User: The target is a PadR family transcriptional regulator: MRAALGILVLRALEAGPSYGYAIISDLAAHGLGTVKGGTLYPLLTRYERAGYVTAEWRAGDGGPGRKYFSLTESGREALERLRGSWRLFASNADDYLTGTAGKDLG
The starting design is a 65-residue minibinder: MLEEYKAEYKRMTANVRTEDEIIAASDALYALFDSILGGLGLEPEAEEILNWIGYEKDRWIRENR

Predicted structure:
Amino acid sequence: MRAALGILVLRALEAGPSYGYAIISDLAAHGLGTVKGGTLYPLLTRYERAGYVTAEWRAGDGGPGRKYFSLTESGREALERLRGSWRLFASNADDYLTGTAGKDLG
Amino acid sequence: MLEEYKAEYKRMTANVRTEDEIIAASDALYALFDSILGGLGLEPEAEEILNWIGYEKDRWIRENR
Repeated sequence: MRAALGILVLRALEAGPSYGYAIISDLAAHGLGTVKGGTLYPLLTRYERAGYVTAEWRAGDGGPGRKYFSLTESGREALERLRGSWRLFASNADDYLTGTAGKDLG
Repeated sequence: MLEEYKAEYKRMTANVRTEDEIIAASDALYALFDSILGGLGLEPEAEEILNWIGYEKDRWIRENR
């Protein structure tokens, strides 16, 4: 379900700037699965290159600094388009998976 | 322990020449180091090394533009 992760990452940043492991924690807290840092960080790099997010390094409180990502206006527009595509996909997938063709009264 | 992972990153990226190359190498090492450290239950160490890779990659891009 790779397409869903990309949407969820942009959605996580809609609430404000965040860093990679905070995004992982947020998705897990919403029951959206455990995302590995090794999967998430390359996705964030792609989004940065595409202009959907910007990033800055911030000093950590008592620890090493962290790279914070913020959603750009282009990223917000991409999120809106992806929400629409997701709704259509999810509706079609649900119809397909729950359709009664080939299923009999049981 | 993390110093060995940093040294391996530097070794594996010693011959990269372009932004695309450092990104590809960093993406591969994100996955590899996360898998190794996560498999050992060392999530804080994984977070630290992955964060460091991001810092080094961004520095390389800035310095080699």
Where do they meet?

Model: The binder's second and third helices cover a largely helical site. On helix 2, E19 and D20 form salt bridges with target R49, I23 rests against target T45 and R49, and D27 meets target P42. Binder Y30 lies against target Y41 and P42, while D34 sits over target G37 and G38, hydrogen-bonding to the latter's backbone.

On helix 3, E47 touches target Y21 and pairs with target R66, L50 covers target G37 and Y41, and binder N51, Y55 and D58 gather around target W57. All structures and binding changes here are computed predictions, not laboratory measurements.

User: Call the best design so far the template. With K10R, L50M and G54A, does the binder attach better than the start?

Model: Yes, it is predicted to attach better, and this candidate becomes the template. Binder G54 only grazes target W57, whereas alanine's methyl group meets both Y41 and W57, plausibly filling a small gap. Binder M50 keeps target Y41 and trades G37 for Y21. Position 10 makes no lasting contact either way. The comparison doesn't separate the mutations' contributions.

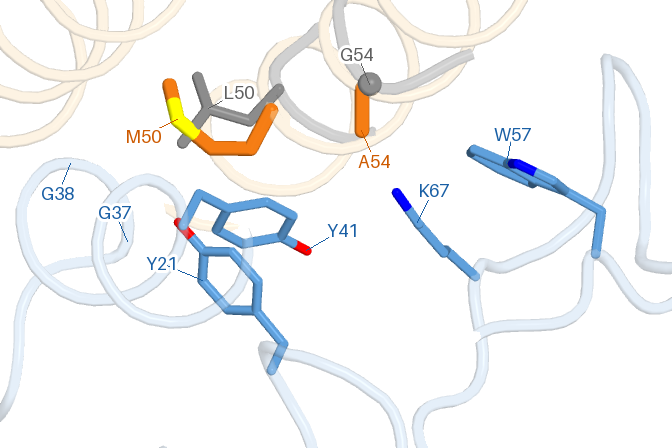
L50M and G54A, with old side chains gray, new ones orange, and target residues including Y21, Y41 and W57 blue. Each close-up shows one of several predicted models, with close polar atoms joined by dashes; the text follows the consensus of the predictions, so the two can differ.

User: How does a candidate with E43K, A54L and D58Y compare with the template in affinity?

Model: Its predicted affinity falls far short. It has no reliable placement on the target, so its contacts are unknown. Leucine may crowd the space that binder A54 fills, and D58Y removes a carboxylate that hydrogen-bonds to target W57 and pairs with K67. Binder E43 only brushes target Y21 in the template.

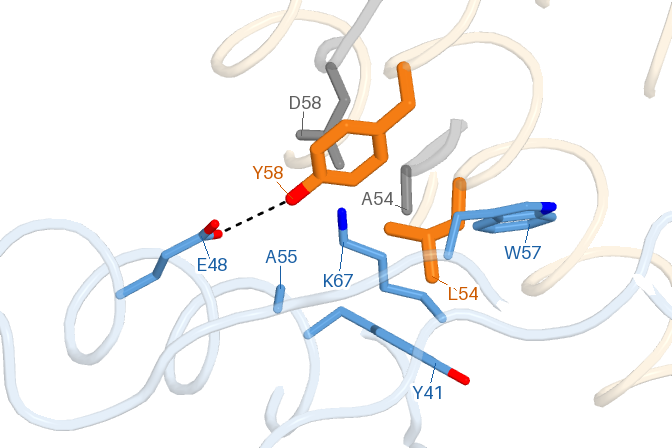
A54L and D58Y near target Y41, E48, W57 and K67.

User: Do A46L, N51V and D58E sacrifice binding strength?

Model: Yes, a great deal of predicted strength is lost, and no trustworthy bound arrangement emerges. Valine cannot reproduce the side-chain hydrogen bonding of binder N51, which bonds to the target's G65 backbone, and the longer E58 might misplace its charge. Binder A46 scarcely reaches target Y21. No single mutation can be blamed.

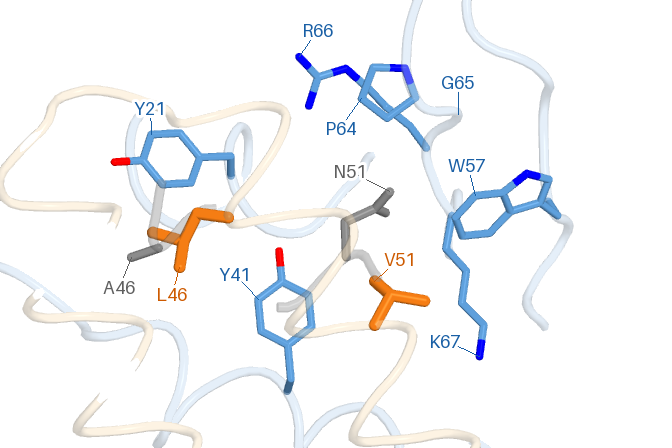
N51V and A46L with target Y21, W57 and G65.

User: Is M1S expected to keep, gain or lose binding?

Model: It is likely to gain binding, and S1 enters the template. Neither residue at the binder's first position holds a contact with the target, so the contacts don't explain the gain.

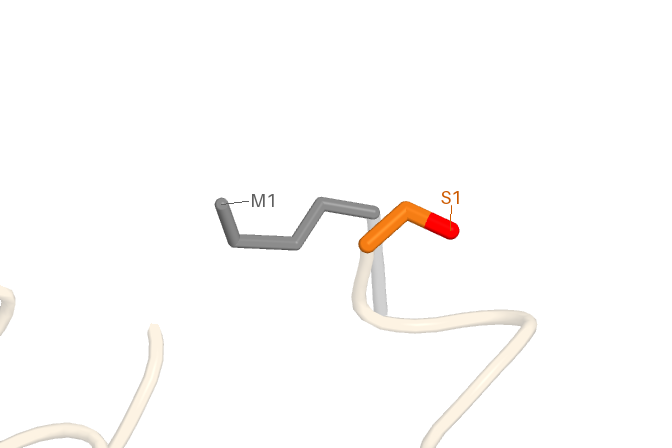
M1S, with no target residue close enough to draw.

User: Does the binder attach better after M50L, A54M and K57R?

Model: No, it is predicted to attach far less well. Binder L50 keeps target Y41 but loses Y21, M54 reaches beyond target Y41 and W57 to K67, and R57 hydrogen-bonds to target T45 while staying near the positive K67. Binder L42 gains contacts with target Y21, I24 and S25, while D34 loses its packing against target G38. Bulk at position 54 may shift the binder, though that isn't isolated.

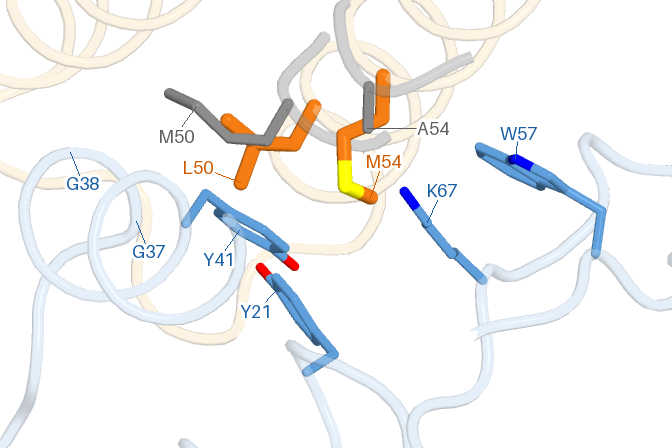
A54M and M50L beside target Y21, Y41, W57 and K67.

User: How does A54G alone compare in affinity?

Model: It falls short of the template in the prediction, so alanine stays. Without the methyl group, the binder's position 54 loses target Y41 and hardly reaches W57. This supports a contribution from alanine itself, probably through nonpolar packing and perhaps through its stronger preference for a helix.

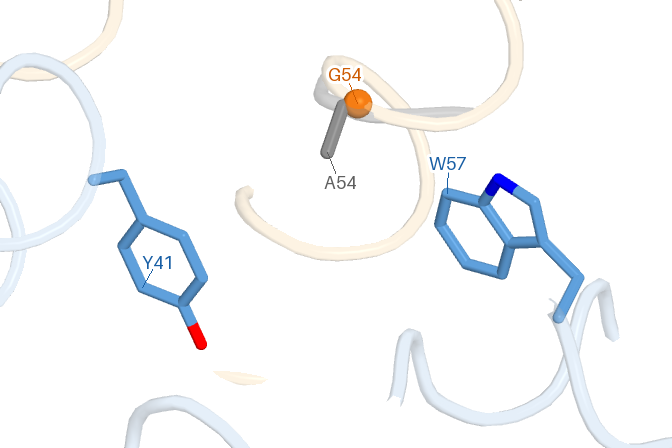
A54G beside target Y41 and W57.

User: Does A46H cost binding strength?

Model: No, predicted strength is about the same, and the template is unchanged. Histidine lies against target Y21, which alanine only skims, and the binder's G41 backbone gains a hydrogen bond to that tyrosine. Binder D34 loses its packing against target G38, so the changes may cancel.

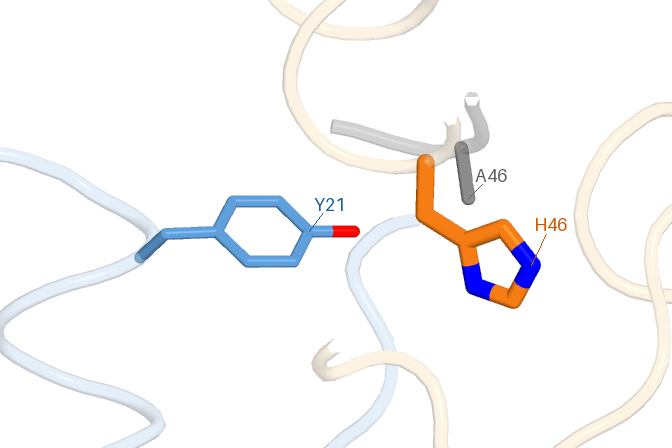
A46H next to target Y21.

User: Should D27T, E47D and K57R keep, gain or lose binding?

Model: They are likely to lose binding heavily, with no dependable pose to inspect. In the template, binder D27 meets target P42, and E47 pairs with target R66. The shorter aspartate could strain that pairing, and arginine at binder position 57 would retain a positive charge near target K67, but the cause is unresolved.

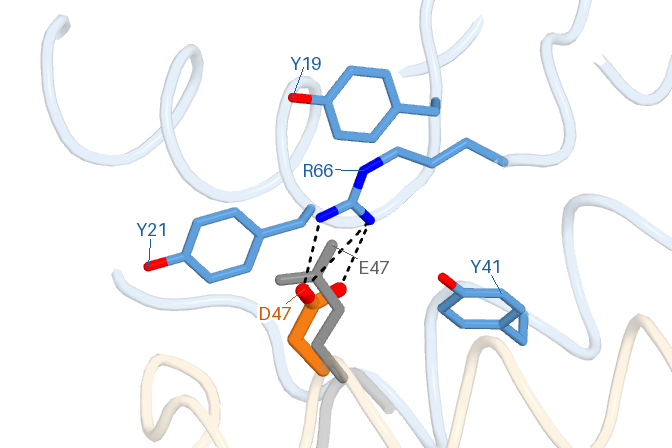
E47D among target Y19, Y21, Y41 and R66.

User: Do E43V, M50Y and Y55F make the binder attach better?

Model: No, modelled attachment is weaker. Binder Y50 keeps target Y41 but exchanges Y21 for G37, V43 just brushes target Y21, and F55 preserves the contacts with target W57 and P64. Binder L42 and P44 gain contacts, but A54 loses target Y41 and D34 its packing on target G38. A large ring at position 50 may disturb the neighbouring fit.

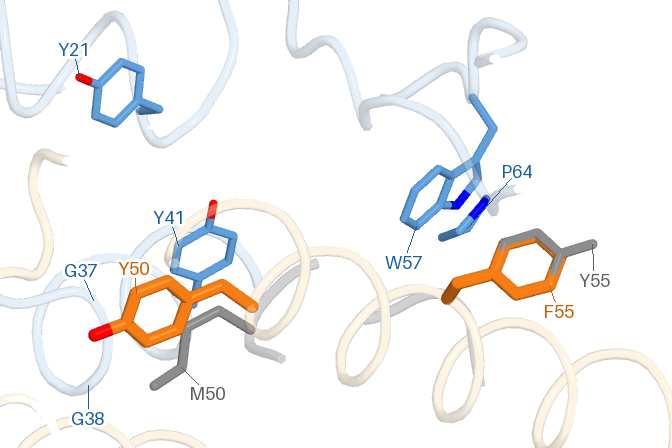
M50Y and Y55F with target G37, Y41, W57 and P64.

User: How does L29A compare with the template?

Model: It outperforms the template in predicted affinity and replaces it. Position 29 is on binder helix 2, but neither leucine nor alanine there touches the target consistently, leaving the gain unexplained by contacts.

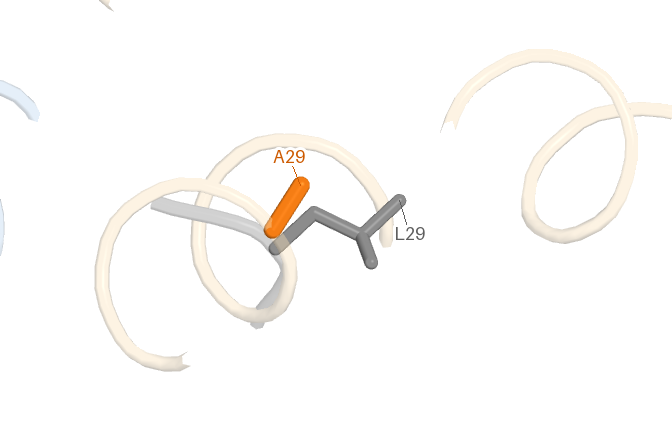
L29A, with no target residue within drawing range.

User: Is strength sacrificed with Y30L, D34Y and K57T?

Model: Yes, predicted strength drops sharply, and the binder cannot be placed with confidence. The mutations remove binder Y30's ring from target Y41 and P42 and replace the small D34, which hydrogen-bonds to the target's G38 backbone. Tyrosine may be too large for that close approach. Removing the binder's positive charge near target K67 does not rescue the combination.

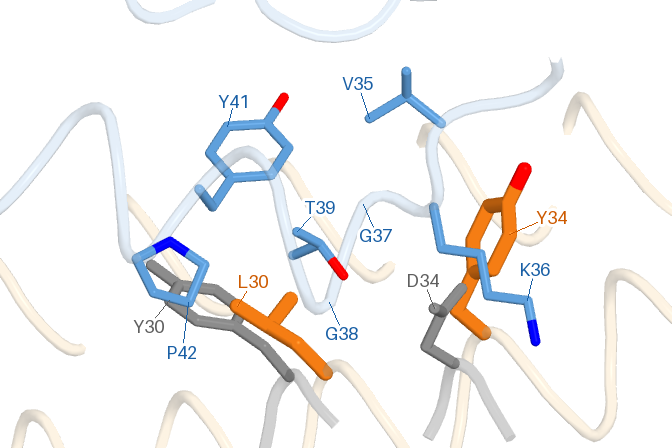
D34Y and Y30L near target K36, G38, Y41 and P42.

User: Would M50Q keep, gain or lose binding?

Model: It would likely lose binding. Glutamine retains target Y41 and swaps Y21 for G37. Binder N51 and K57 gain hydrogen bonds to the target's G65 backbone and T45, respectively, without making up the difference. A polar amide probably suits this aromatic patch less well than methionine does.

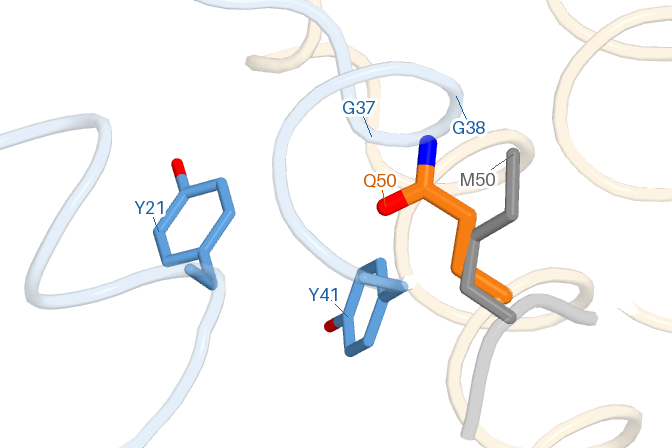
M50Q beside target Y21, G37 and Y41.

User: Does Y55L improve attachment?

Model: No, the candidate is predicted to attach less well. Both side chains lean on target W57 from binder helix 3, so the contact partner alone doesn't explain it. A flat aromatic ring may fit the tryptophan better than branched leucine.

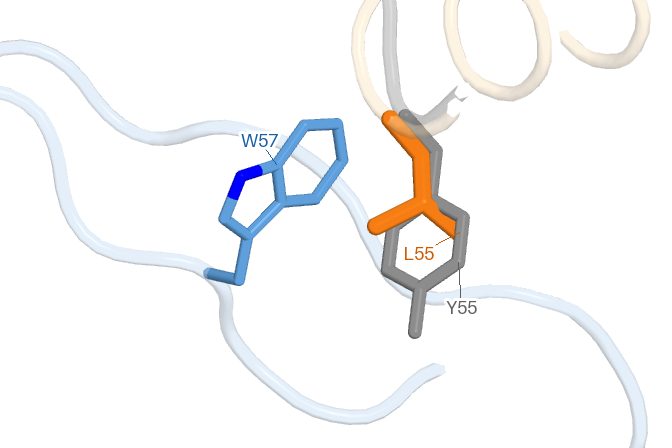
Y55L against target W57.

User: How does M50L alone compare in affinity?

Model: It outperforms the template in the prediction, so leucine is carried forward. It keeps target Y41 and trades Y21 for G37. Binder D34 leaves target K36, meets G37 and hydrogen-bonds to Y21, while binder K57 bonds to target T45. Glutamine and tyrosine also reach target G37, so leucine's compact, nonpolar shape is a likelier reason than that contact. The first candidate may therefore improve despite L50M.

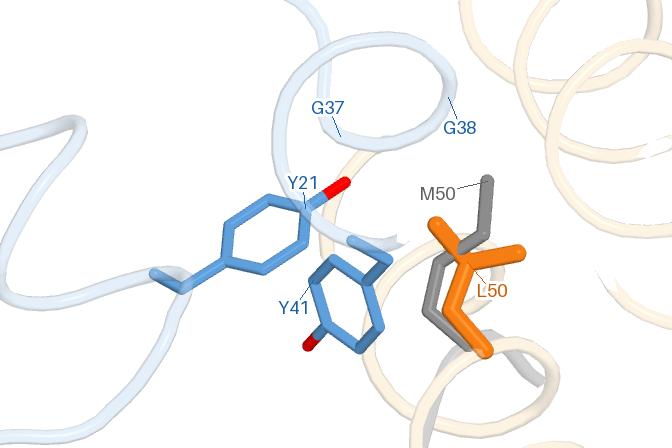
M50L with target Y21, G37, G38 and Y41.

User: Do D34T, E43M and I53V give up binding strength?

Model: No, predicted strength improves, and all three enter the template. Binder T34 keeps the hydrogen bond to the target's G38 backbone and touches K36, giving up Y21 and G37. Binder M43 settles against target Y21, which glutamate only grazes, plausibly offering the ring a better nonpolar partner. Position 53 has no steady contact before or after. The credit belongs to the set.

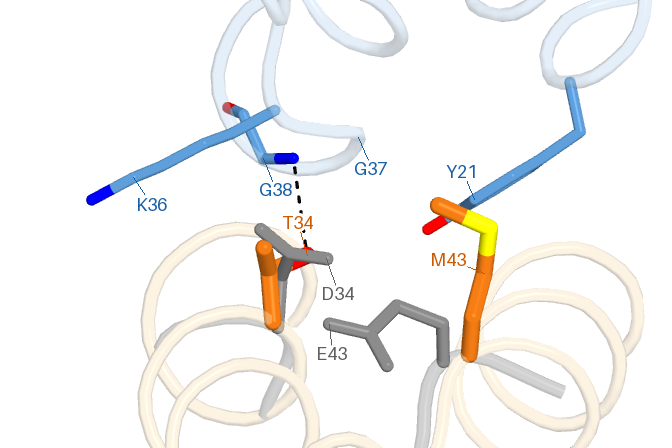
D34T and E43M near target Y21, K36, G37 and G38.

User: Is E47M expected to keep, gain or lose binding?

Model: It is expected to lose binding. Methionine keeps target Y21 and adds I24 and Y41, but forfeits the salt bridge to target R66. Binder N51 shifts from target Y41 to W57 and G65, and A54 regains target Y41. The charge pair appears to be worth more than the added packing.

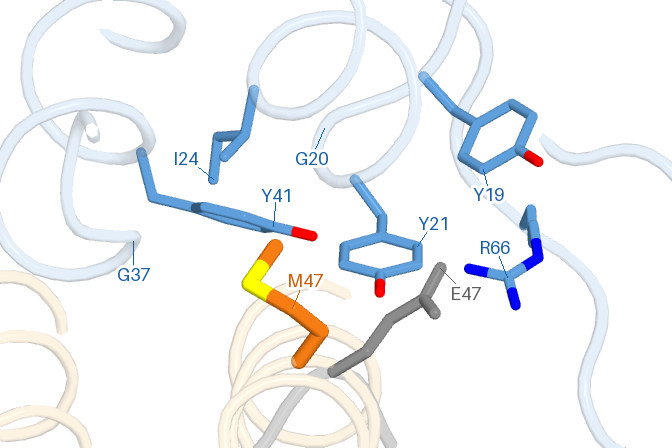
E47M among target Y21, I24, Y41 and R66.

User: Does the binder attach better with Y30M, L50V and W52T?

Model: No, computed attachment is far weaker. Binder M30 loses target P42 and V50 loses target G37, though both keep Y41. Position 52 only skims target P64 either way. Binder T34 also loses target K36, and N51's hydrogen bond moves from target Y41 to G65. The smaller side chains may cover the central patch too thinly.

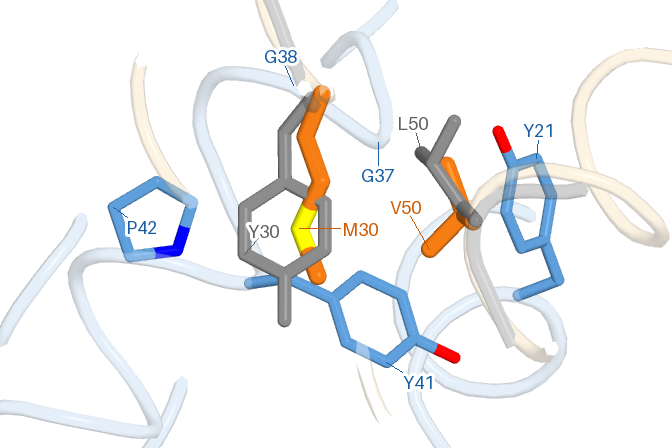
L50V and Y30M beside target G37, Y41 and P42.

User: How does the candidate with I23Y, Y30M and E47D compare?

Model: It falls far below the template in predicted affinity. Binder Y23 still meets target T45 and R49, and D47 retains target Y21 and the R66 salt bridge. However, binder M30 again loses target P42, E19 loses its bridge to target R49, and N51 shifts away from target Y41. Y30M is a recurring suspect, but it isn't tested alone.

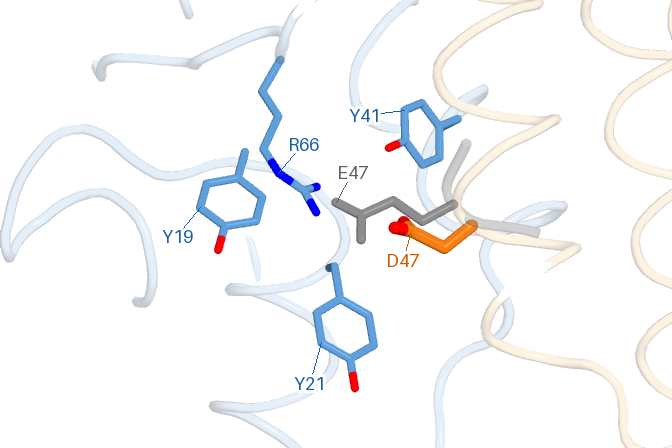
E47D with target Y19, Y21, Y41 and R66.

User: Do E19M, L50Y and K57R sacrifice strength?

Model: Yes, the predicted loss is large. Binder M19 cannot form glutamate's salt bridge and hardly touches target R49, while Y50 loses target Y21. Binder R57 keeps lysine's contacts. Binder E47 gains target Y19, but N51 loses its bond to target Y41. The missing charge pair and the bulk at position 50 could both contribute.

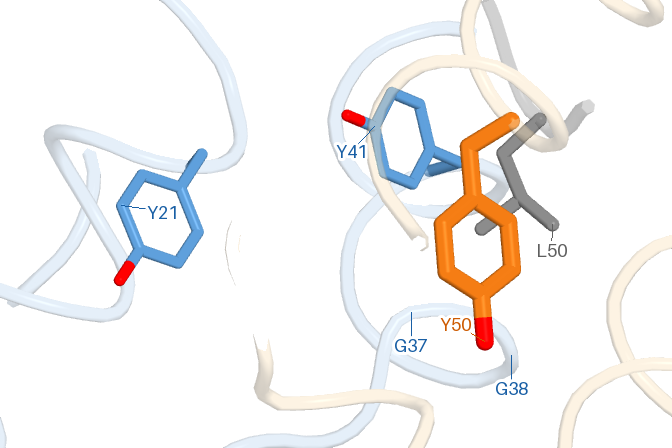
L50Y near target Y21, G37 and Y41.

User: Which design is best overall?

Model: The template carrying M1S, K10R, L29A, D34T, E43M, I53V and G54A is predicted to bind far better than the start, with a confidently modelled interface. Its sequence is: SLEEYKAEYRRMTANVRTEDEIIAASDAAYALFTSILGGLGLMPEAEEILNWVAYEKDRWIRENR

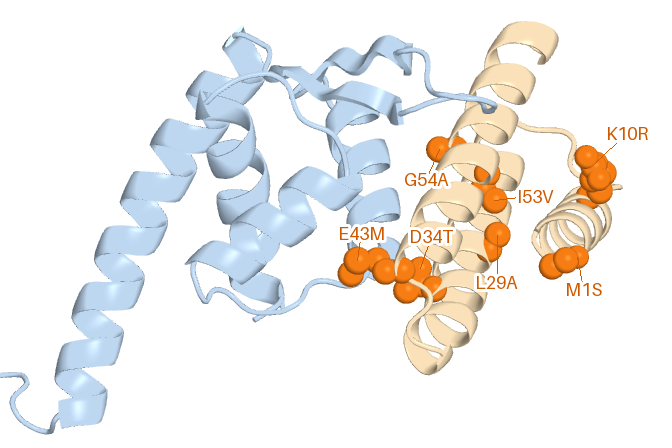
The final complex, with the target pale blue, the binder pale orange and side chains that differ from the start as orange spheres.

User: What does this target want from a binder?

Model: The predictions favor closely fitted side chains around target Y21, Y41 and W57. Single mutations in the binder support alanine over glycine at 54, leucine over methionine and methionine over glutamine at 50, tyrosine over leucine at 55, and glutamate over methionine at 47, opposite target R66. They also favor binder S1 and A29, for reasons the contacts don't reveal.

Grouped mutations give weaker support to binder Y30 over target Y41 and P42, a small hydrogen-bonding residue at 34 against target G38, and M43 beside target Y21. The best design also keeps E19 and D20 paired with target R49, and D58 bonded to target W57 and K67.

The predictions argue against giving up salt bridges for extra packing and, more tentatively, against bulky residues at binder positions 34, 50 and 54. Added contacts alone do not assure better predicted binding.